# Designing a minibinder for a DUF6970 domain-containing protein

Our target is a DUF6970 domain-containing protein from Bacteroidota.

Target sequence: MKLIIGLLACSLALMSCSDIDPDAPDCIKHSIRGFRSTTACDEGANVKEYLFQNQLVYVFDPGTCGADMTSEVMDEGCETLGYLGGIAGNTIINGDSFSGADYQRTIWKN

Starting binder: SDAEGERVFAALRELVEREDLPERLRPFVEEVLAQGGSPRERLRAFKRLFAGRSSEDRAEFLRASGPDVRRALA

A model of the two together, with the target as the first chain:
């Protein structure tokens, strides 16, 4: 009984830490569900919301489990704006440096 | 354009009437709605007022806004 309660509490805590922010756009939440099961590393993956070019954008960071990983950047309608990182170390999204983007919140992390 | 301005301000009038609008956004929406001039002049004033807000305020407003307003500000 104590072992089962401890295991369930740990599992619930992990599921809570993996919860997707319910206030994110529906298509972003859907994309995260696919992302976490396919592309995301087991640890260090996240999806963060930024203000960029006066719009909310979502950066899908898979973590560092592979070489030359890229982070896909989507708008609120889940249109791909571009990819950060990779071999070239790209920092340009939609014609501007993403270094000017302002972090807002973390939508999901593992 | 005047057509875009008309659509955006119609959406802002609807936004200010929503019961679920966060109360700290209401004064900003009211300030925007008080802007005078042609629809395109009002749209220009809206964009200027929005750009003058902090990053946090702009993000909070965008989250509360509908697609017509978001497209105009992007």
């Amino acid at each position: 009984m104590k072992l089962i309660i401890g295991l369930l509490a740990c599992s619930l805590a992990l599921m809570s830490c993996s919860d997707i922010d319910p206030d994110a756009p529906d298509c972003i939440k859907h994309s995260i569900r696919g992302f976490r099961s396919t592309t995301a590393c087991d640890e260090g993956a996240n999806v963060k919301e930024y203000l960029f070019q006066n719009q909310l954008v979502y950066v899908f960071d898979p973590g560092t489990c592979g070489a030359d990983m890229t982070s896909e950047v989507m708008d609120e309608g889940c249109e791909t704006l571009g990819y950060l990182g990779g071999i070239a170390g790209n920092t340009i999204i939609n014609g501007d440096s993403f270094s000017g983007a302002d972090y807002q919140r973390t939508i999901w992390k593992n | 354009s005047d057509a875009e301005g008309e659509r955006v301000f119609a959406a802002l009038r609807e936004l200010v009437e929503r019961e679920d609008l966060p109360e700290r956004l209401r004064p900003f929406v009211e300030e925007v709605l008080a802007q005078g001039g042609s629809p395109r002049e009002r749209l220009r004033a809206f964009k200027r007022l929005f750009a003058g807000r902090s990053s946090e305020d702009r993000a909070e407003f965008l989250r509360a806004s509908g697609p017509d307003v978001r497209r105009a500000l992007a």

Every structure and effect on binding here is a computed estimate, untested by experiment.

## Mutant 1

We begin with R to L at position 24 and E to R at position 56. The binder's R24, in helix 2, has no lasting target contact, while its E56, in helix 4, grazes the target's Q104.

Predicted binding is essentially unchanged, so we keep the starting design. L24 stays out of contact, and R56 still only grazes Q104. Charge at this edge of the interface seems to matter little.

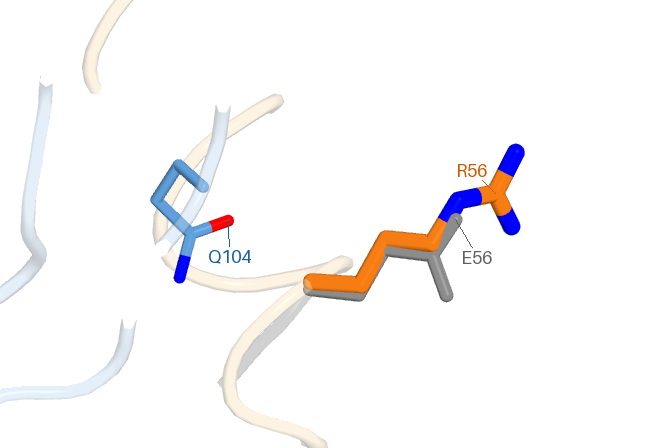
E to R at position 56 near Q104, with the old side chain gray, the new one orange and target residues blue. Dashes in these pictures mark polar contacts in a single prediction; a bond that most other predictions lack is treated as absent in the text.

## Mutant 2

Next come R to K at position 58 and A to Q at position 74. R58, in helix 4, rests against the target's L51 and hydrogen bonds to its N54. A74, the binder's last residue, brushes the target's Q53 and N54.

Predicted binding is stronger, and we carry both mutations forward. K58 still rests on L51 but loses the hydrogen bond. Q74 lies against the target's Q55 and hydrogen bonds to it. Glutamine's reach and amide group may explain the gain, though the two mutations arrive together.

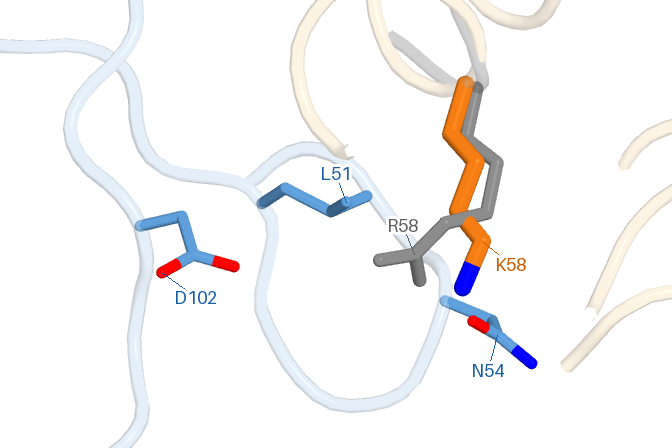
R to K at position 58, with the target's L51, N54 and D102.

## Mutant 3

Now we take K to Y at position 58, A to T at position 59 and L to Q at position 73. On the target, K58 contacts L51, A59 sits against Q104, and L73's backbone hydrogen bonds to N54.

This mutant scores far below the best design so far, with no reliable binding arrangement. A rigid ring or branched threonine may crowd the interface, but we cannot single out a cause.

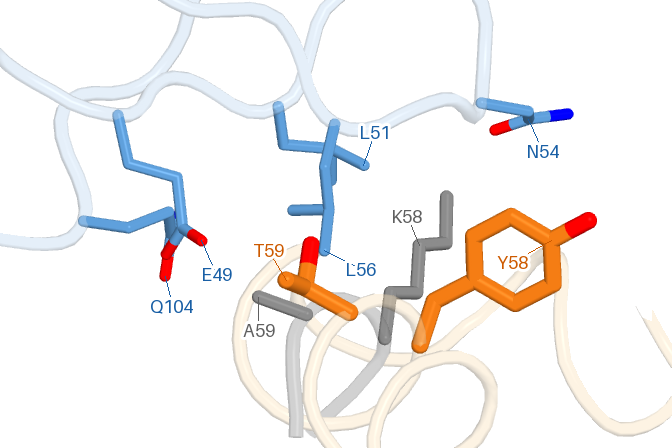
K to Y at position 58 and A to T at position 59, overlaid on the earlier pose near the target's L51 and Q104.

## Mutant 4

Here we have L to Y at position 21, E to R at position 56 and K to R at position 58. L21 is in a loop without steady target contact, E56 skims the target's Q104, and K58 leans on its L51.

Predicted binding holds about level, and we adopt nothing. Y21 gains no contact, R56 skims Q104, and R58 keeps L51 while regaining the hydrogen bond to the target's N54. Either long, basic residue seems to suit position 58, which points toward Q74 as the source of the earlier gain.

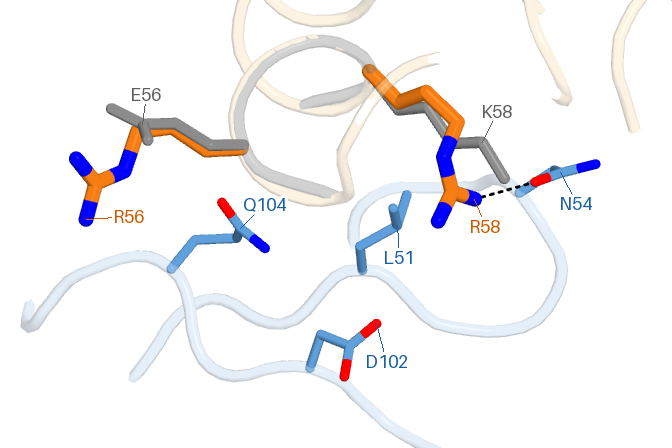
K to R at position 58 and E to R at position 56, with the target's L51, N54 and Q104.

## Mutant 5

Consider E to R at position 56 with K to N at position 58. Again, E56 grazes the target's Q104 and K58 lies on its L51.

The pair is expected to reduce affinity sharply, and no convincing complex emerges. Since R56 has appeared twice without apparent cost, suspicion falls on the binder's N58. Asparagine lacks both the charge and the long carbon stem that lets lysine or arginine cover a leucine.

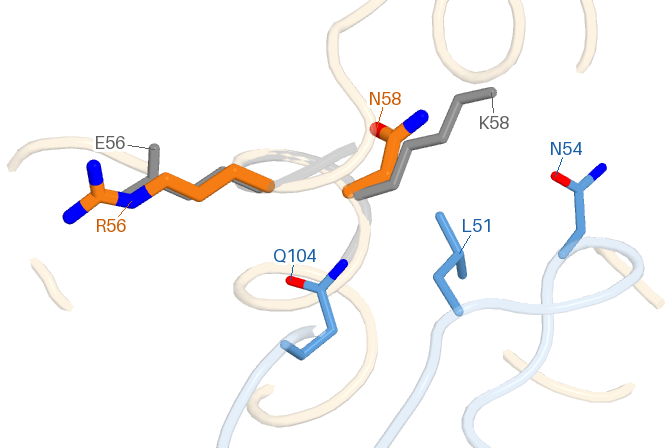
K to N at position 58 and E to R at position 56, overlaid on the earlier pose near the target's L51, N54 and Q104.

## Mutant 6

This mutant combines F to V at position 50, E to Q at position 56 and L to K at position 62. F50, in helix 3, presses on the target's N54, and E56 brushes its Q104. L62, in helix 4, nestles against the target's Q55 and L56.

We get a much poorer predicted binder, with no dependable placement. Valine may fall short of N54, and lysine would bring charge into a hydrophobic contact. Either could be responsible.

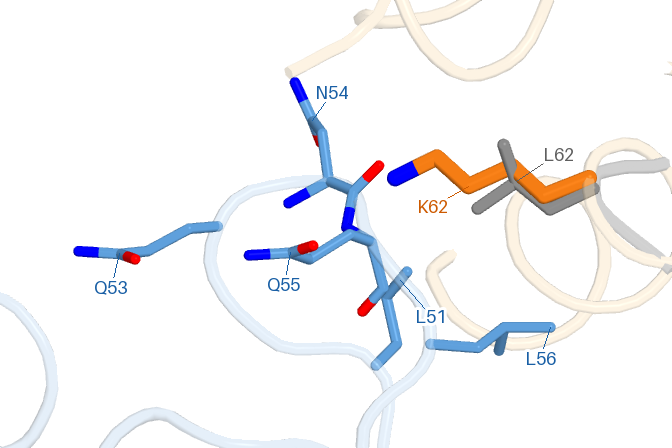
L to K at position 62, overlaid on the earlier pose near the target's Q55 and L56.

## Mutant 7

Let's look at L to M at position 62 and L to I at position 73. L62 meets the target's Q55 and L56, while L73, in helix 5, bonds through its backbone to the target's N54.

Predicted binding is far weaker, and the binder's position becomes uncertain. Both replacements are hydrophobic, so shape may be the issue. Methionine is more flexible than leucine, and isoleucine branches closer to the backbone.

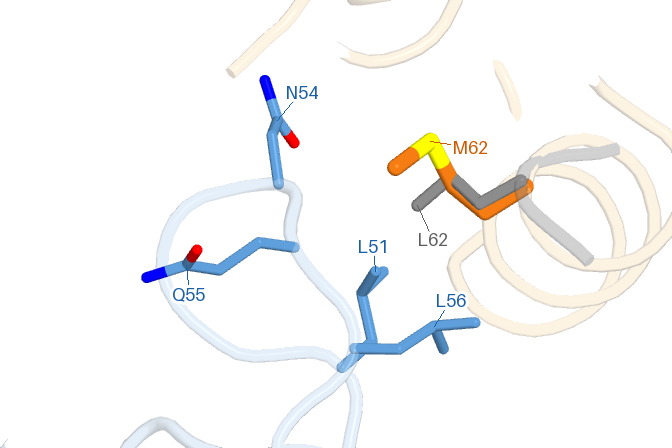
L to M at position 62, with the target's L51, Q55 and L56.

## Mutant 8

Next are E to I at position 56, K to G at position 58 and R to Y at position 63. E56 grazes the target's Q104, and K58 covers its L51. R63 forms a salt bridge with the target's E49 and lies against its L56 and R105, despite sharing R105's positive charge.

The mutant scores well below the best design so far and yields no credible pose. Tyrosine cannot make the salt bridge, and glycine offers L51 no side chain and tends to loosen helices. Both may contribute.

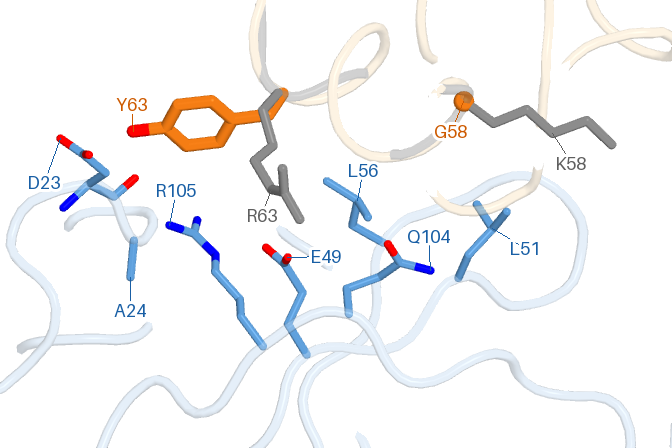
R to Y at position 63 and K to G at position 58, overlaid on the earlier pose near the target's E49, L51, L56 and R105.

## Mutant 9

Now take K to A at position 58 and L to Y at position 73. K58 contacts the target's L51, and L73's backbone bonds to its N54.

These mutations are expected to reduce affinity greatly, leaving the complex unresolved. Alanine is probably too short for L51. Tyrosine has the same backbone groups as leucine, but its bulk could shift them out of place.

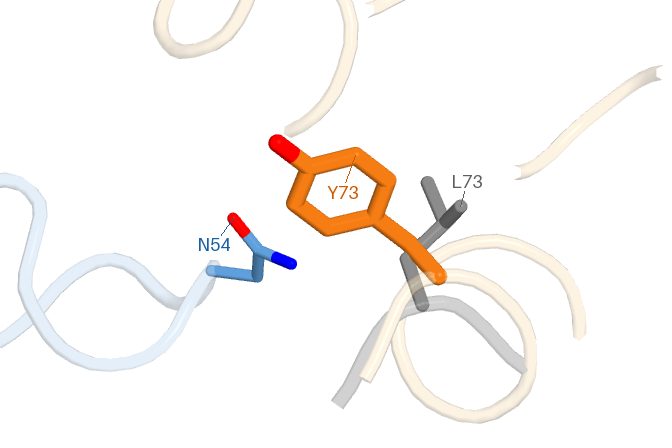
L to Y at position 73, overlaid on the earlier pose near the target's N54.

## Mutant 10

We turn to S to K at position 55 and R to K at position 63. The binder's S55 sits against the target's D102, hydrogen bonding to it and to Q104. R63 bridges to the target's E49 and touches its L56 and R105.

The result is a far poorer predicted binder, without a trustworthy pose. Lysine may be too large for serine's place, even beside an aspartate. At position 63 it keeps the charge but lacks arginine's reach and flat tip.

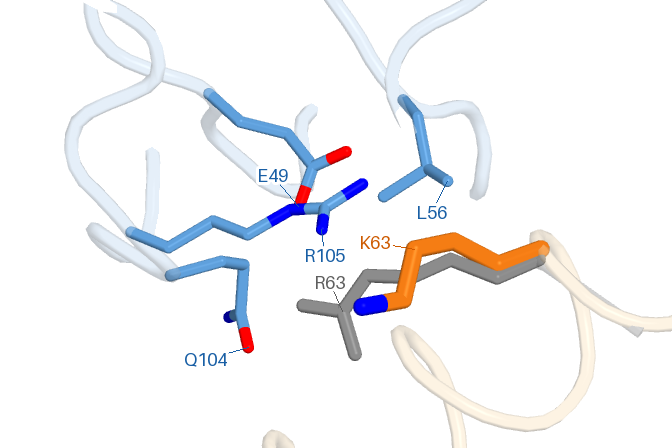
R to K at position 63, overlaid on the earlier pose near the target's E49, L56 and R105.

## Mutant 11

Here the mutations are E to A at position 60 and R to K at position 70. E60, in helix 4, has no persistent target contact. R70, in helix 5, forms a salt bridge with the target's E76.

This pair is expected to enhance affinity, and we keep both. K70 retains the salt bridge and also rests against E76, while A60 stays clear. Alanine may steady the helix, and it removes a negative charge facing an acidic protein, but neither mutation is tested alone.

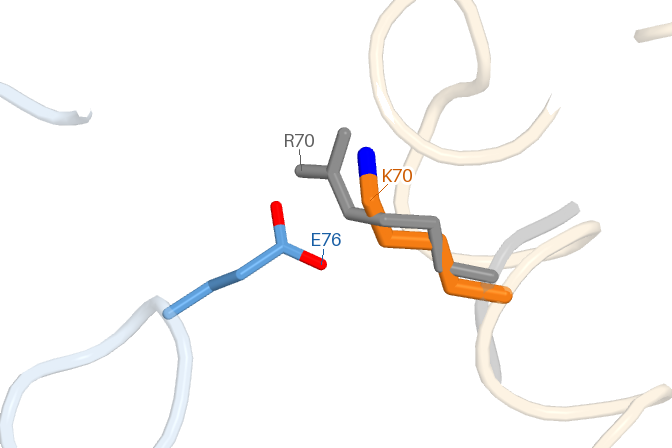
R to K at position 70, with the target's E76.

## Mutant 12

Next we have S to A at position 65, K to R at position 70 and Q to A at position 74. S65, in a loop, makes no steady target contact. K70 pairs with the target's E76, and Q74 hydrogen bonds to its Q55.

Predicted binding is much weaker. A65 makes no contact, and R70 preserves the pairing with E76. However, A74 only brushes the target's Q53 and N54, and the binder's R63 slips off the target's L56. Losing the bond to Q55 is a plausible cause, though not an isolated one.

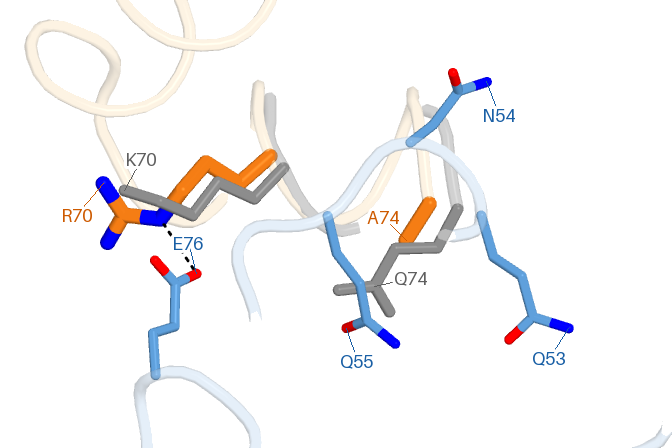
Q to A at position 74 and K to R at position 70, with the target's Q53, N54, Q55 and E76.

## Mutant 13

Consider F to M at position 9 and E to A at position 56. F9, in helix 1, makes no regular target contact, and E56 skims the target's Q104.

The mutant scores about level with the best design so far, which stays in place. M9 remains out of contact, and A56 still skims Q104. With glutamate, arginine and alanine all tolerated, this side chain probably contributes little.

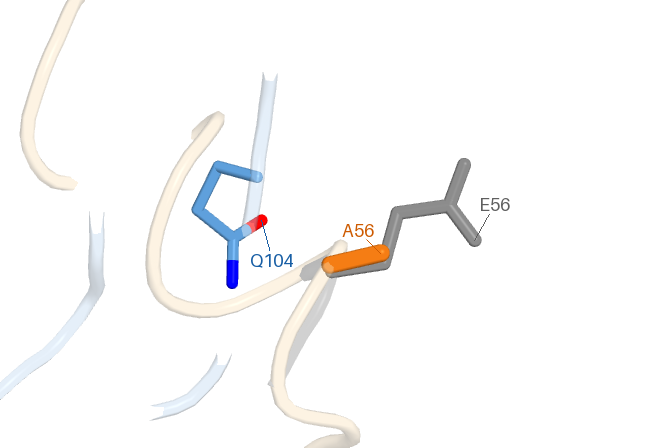
E to A at position 56, with the target's Q104.

## Mutant 14

Now come E to Y at position 56, L to I at position 62 and R to K at position 63. On the target, E56 grazes Q104, L62 contacts L56, and R63 pairs with E49 while touching L56 and R105.

We see far weaker predicted binding and no well-defined complex. Both binder residues that cover the target's L56 change shape, which may spoil the fit. Lysine at position 63 again accompanies a large drop, but again in company.

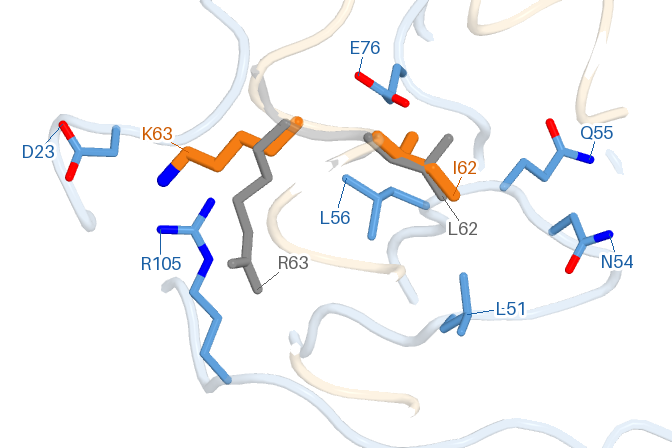
R to K at position 63 and L to I at position 62, overlaid on the earlier pose near the target's Q55, L56 and R105.

## Mutant 15

This mutant has R to E at position 24, R to E at position 44 and F to L at position 46. These residues lie in helices 2 and 3, and none holds a steady target contact.

It is a better predicted binder, so all three mutations go forward. The new residues also stay clear of the target, so contacts do not explain the gain. An effect on the binder's own fold is possible.

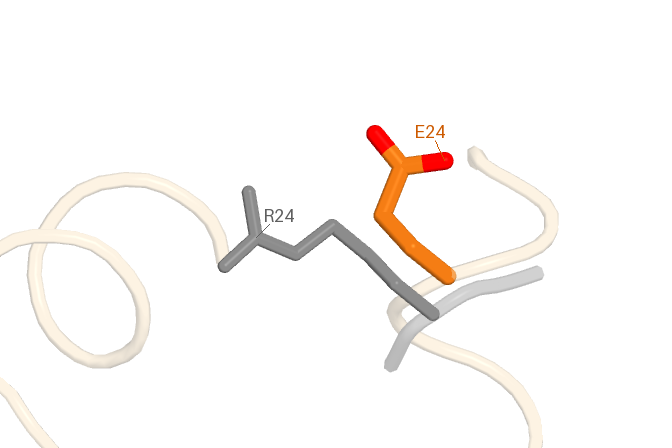
R to E at position 24, with no target residue close enough to draw.

## Mutant 16

Here we take F to E at position 50, S to D at position 55 and E to I at position 56. F50 rests on the target's N54. S55 touches its D102 and hydrogen bonds to its Q104, which E56 grazes.

This combination is expected to reduce affinity severely, and gives no reliable pose. Aspartate beside D102 may be repelled, and glutamate gives up the ring against N54. We cannot separate these effects.

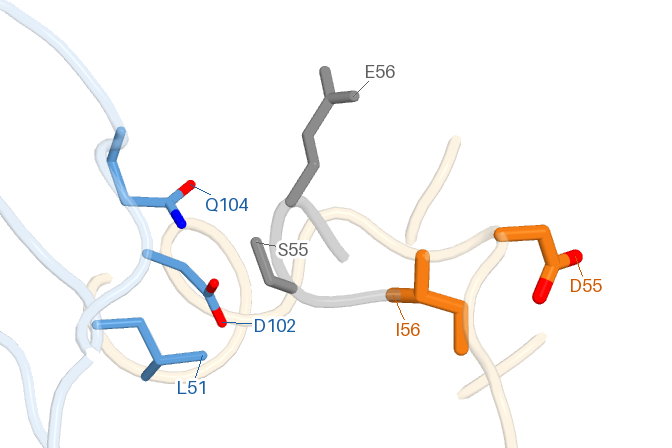
S to D at position 55 and E to I at position 56, overlaid on the earlier pose near the target's D102 and Q104.

## Mutant 17

Let's examine K to R at position 58 and L to M at position 62. K58 lies on the target's L51, and L62 on its L56.

The mutant scores far below the best design so far. Both contacts survive, and R58 adds a hydrogen bond to the target's N54. Elsewhere, though, the binder's S55 loses its bond to Q104, and its Q74 loses the bond to Q55. Because R58 is tolerated in mutant 4, methionine is the likelier cause, perhaps by nudging the binder out of alignment.

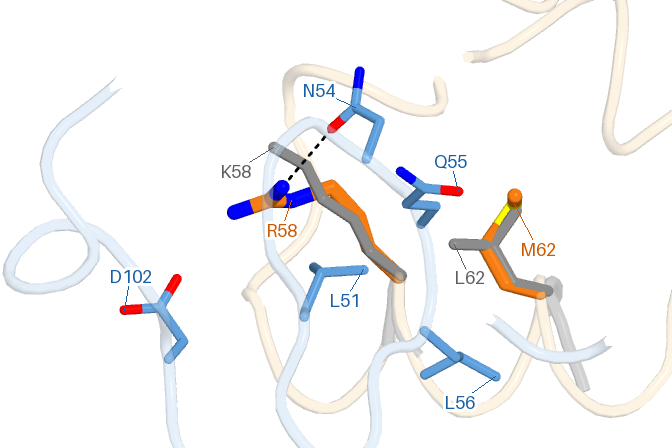
L to M at position 62 and K to R at position 58, with the target's L51, N54, Q55 and L56.

## What this target wants from a binder

The best design overall is mutant 15, a far better predicted binder than the start, with a confidently modeled interface. It carries E24, E44, L46, K58, A60, K70 and Q74.

Final binder: SDAEGERVFAALRELVEREDLPEELRPFVEEVLAQGGSPRERLEALKRLFAGRSSEDKAAFLRASGPDVKRALQ

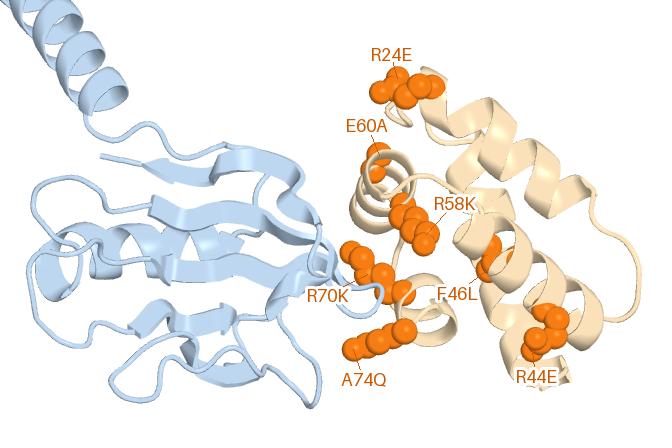
The final complex, with the target pale blue, the binder pale orange and side chains that differ from the start as orange spheres.

The predictions favor an interface centered on helix 4. They keep a small serine at position 55 for the target's D102 and Q104, and alanine at 59 against Q104. They prefer lysine or arginine at 58 over the target's L51, leucine at 62 against its L56, and arginine at 63 for its E49.

Around that helix, they favor a positive charge at 70 for the target's E76 and glutamine at 74 for its Q55. The binder's F50 and the backbone of its L73 hold the target's N54.

The predictions disfavor short or aromatic residues at 58, charge at 55, and even conservative substitutions at 62, 63 and 73, while position 56 appears more forgiving. Since every mutant combines mutations, each of these preferences remains an inference.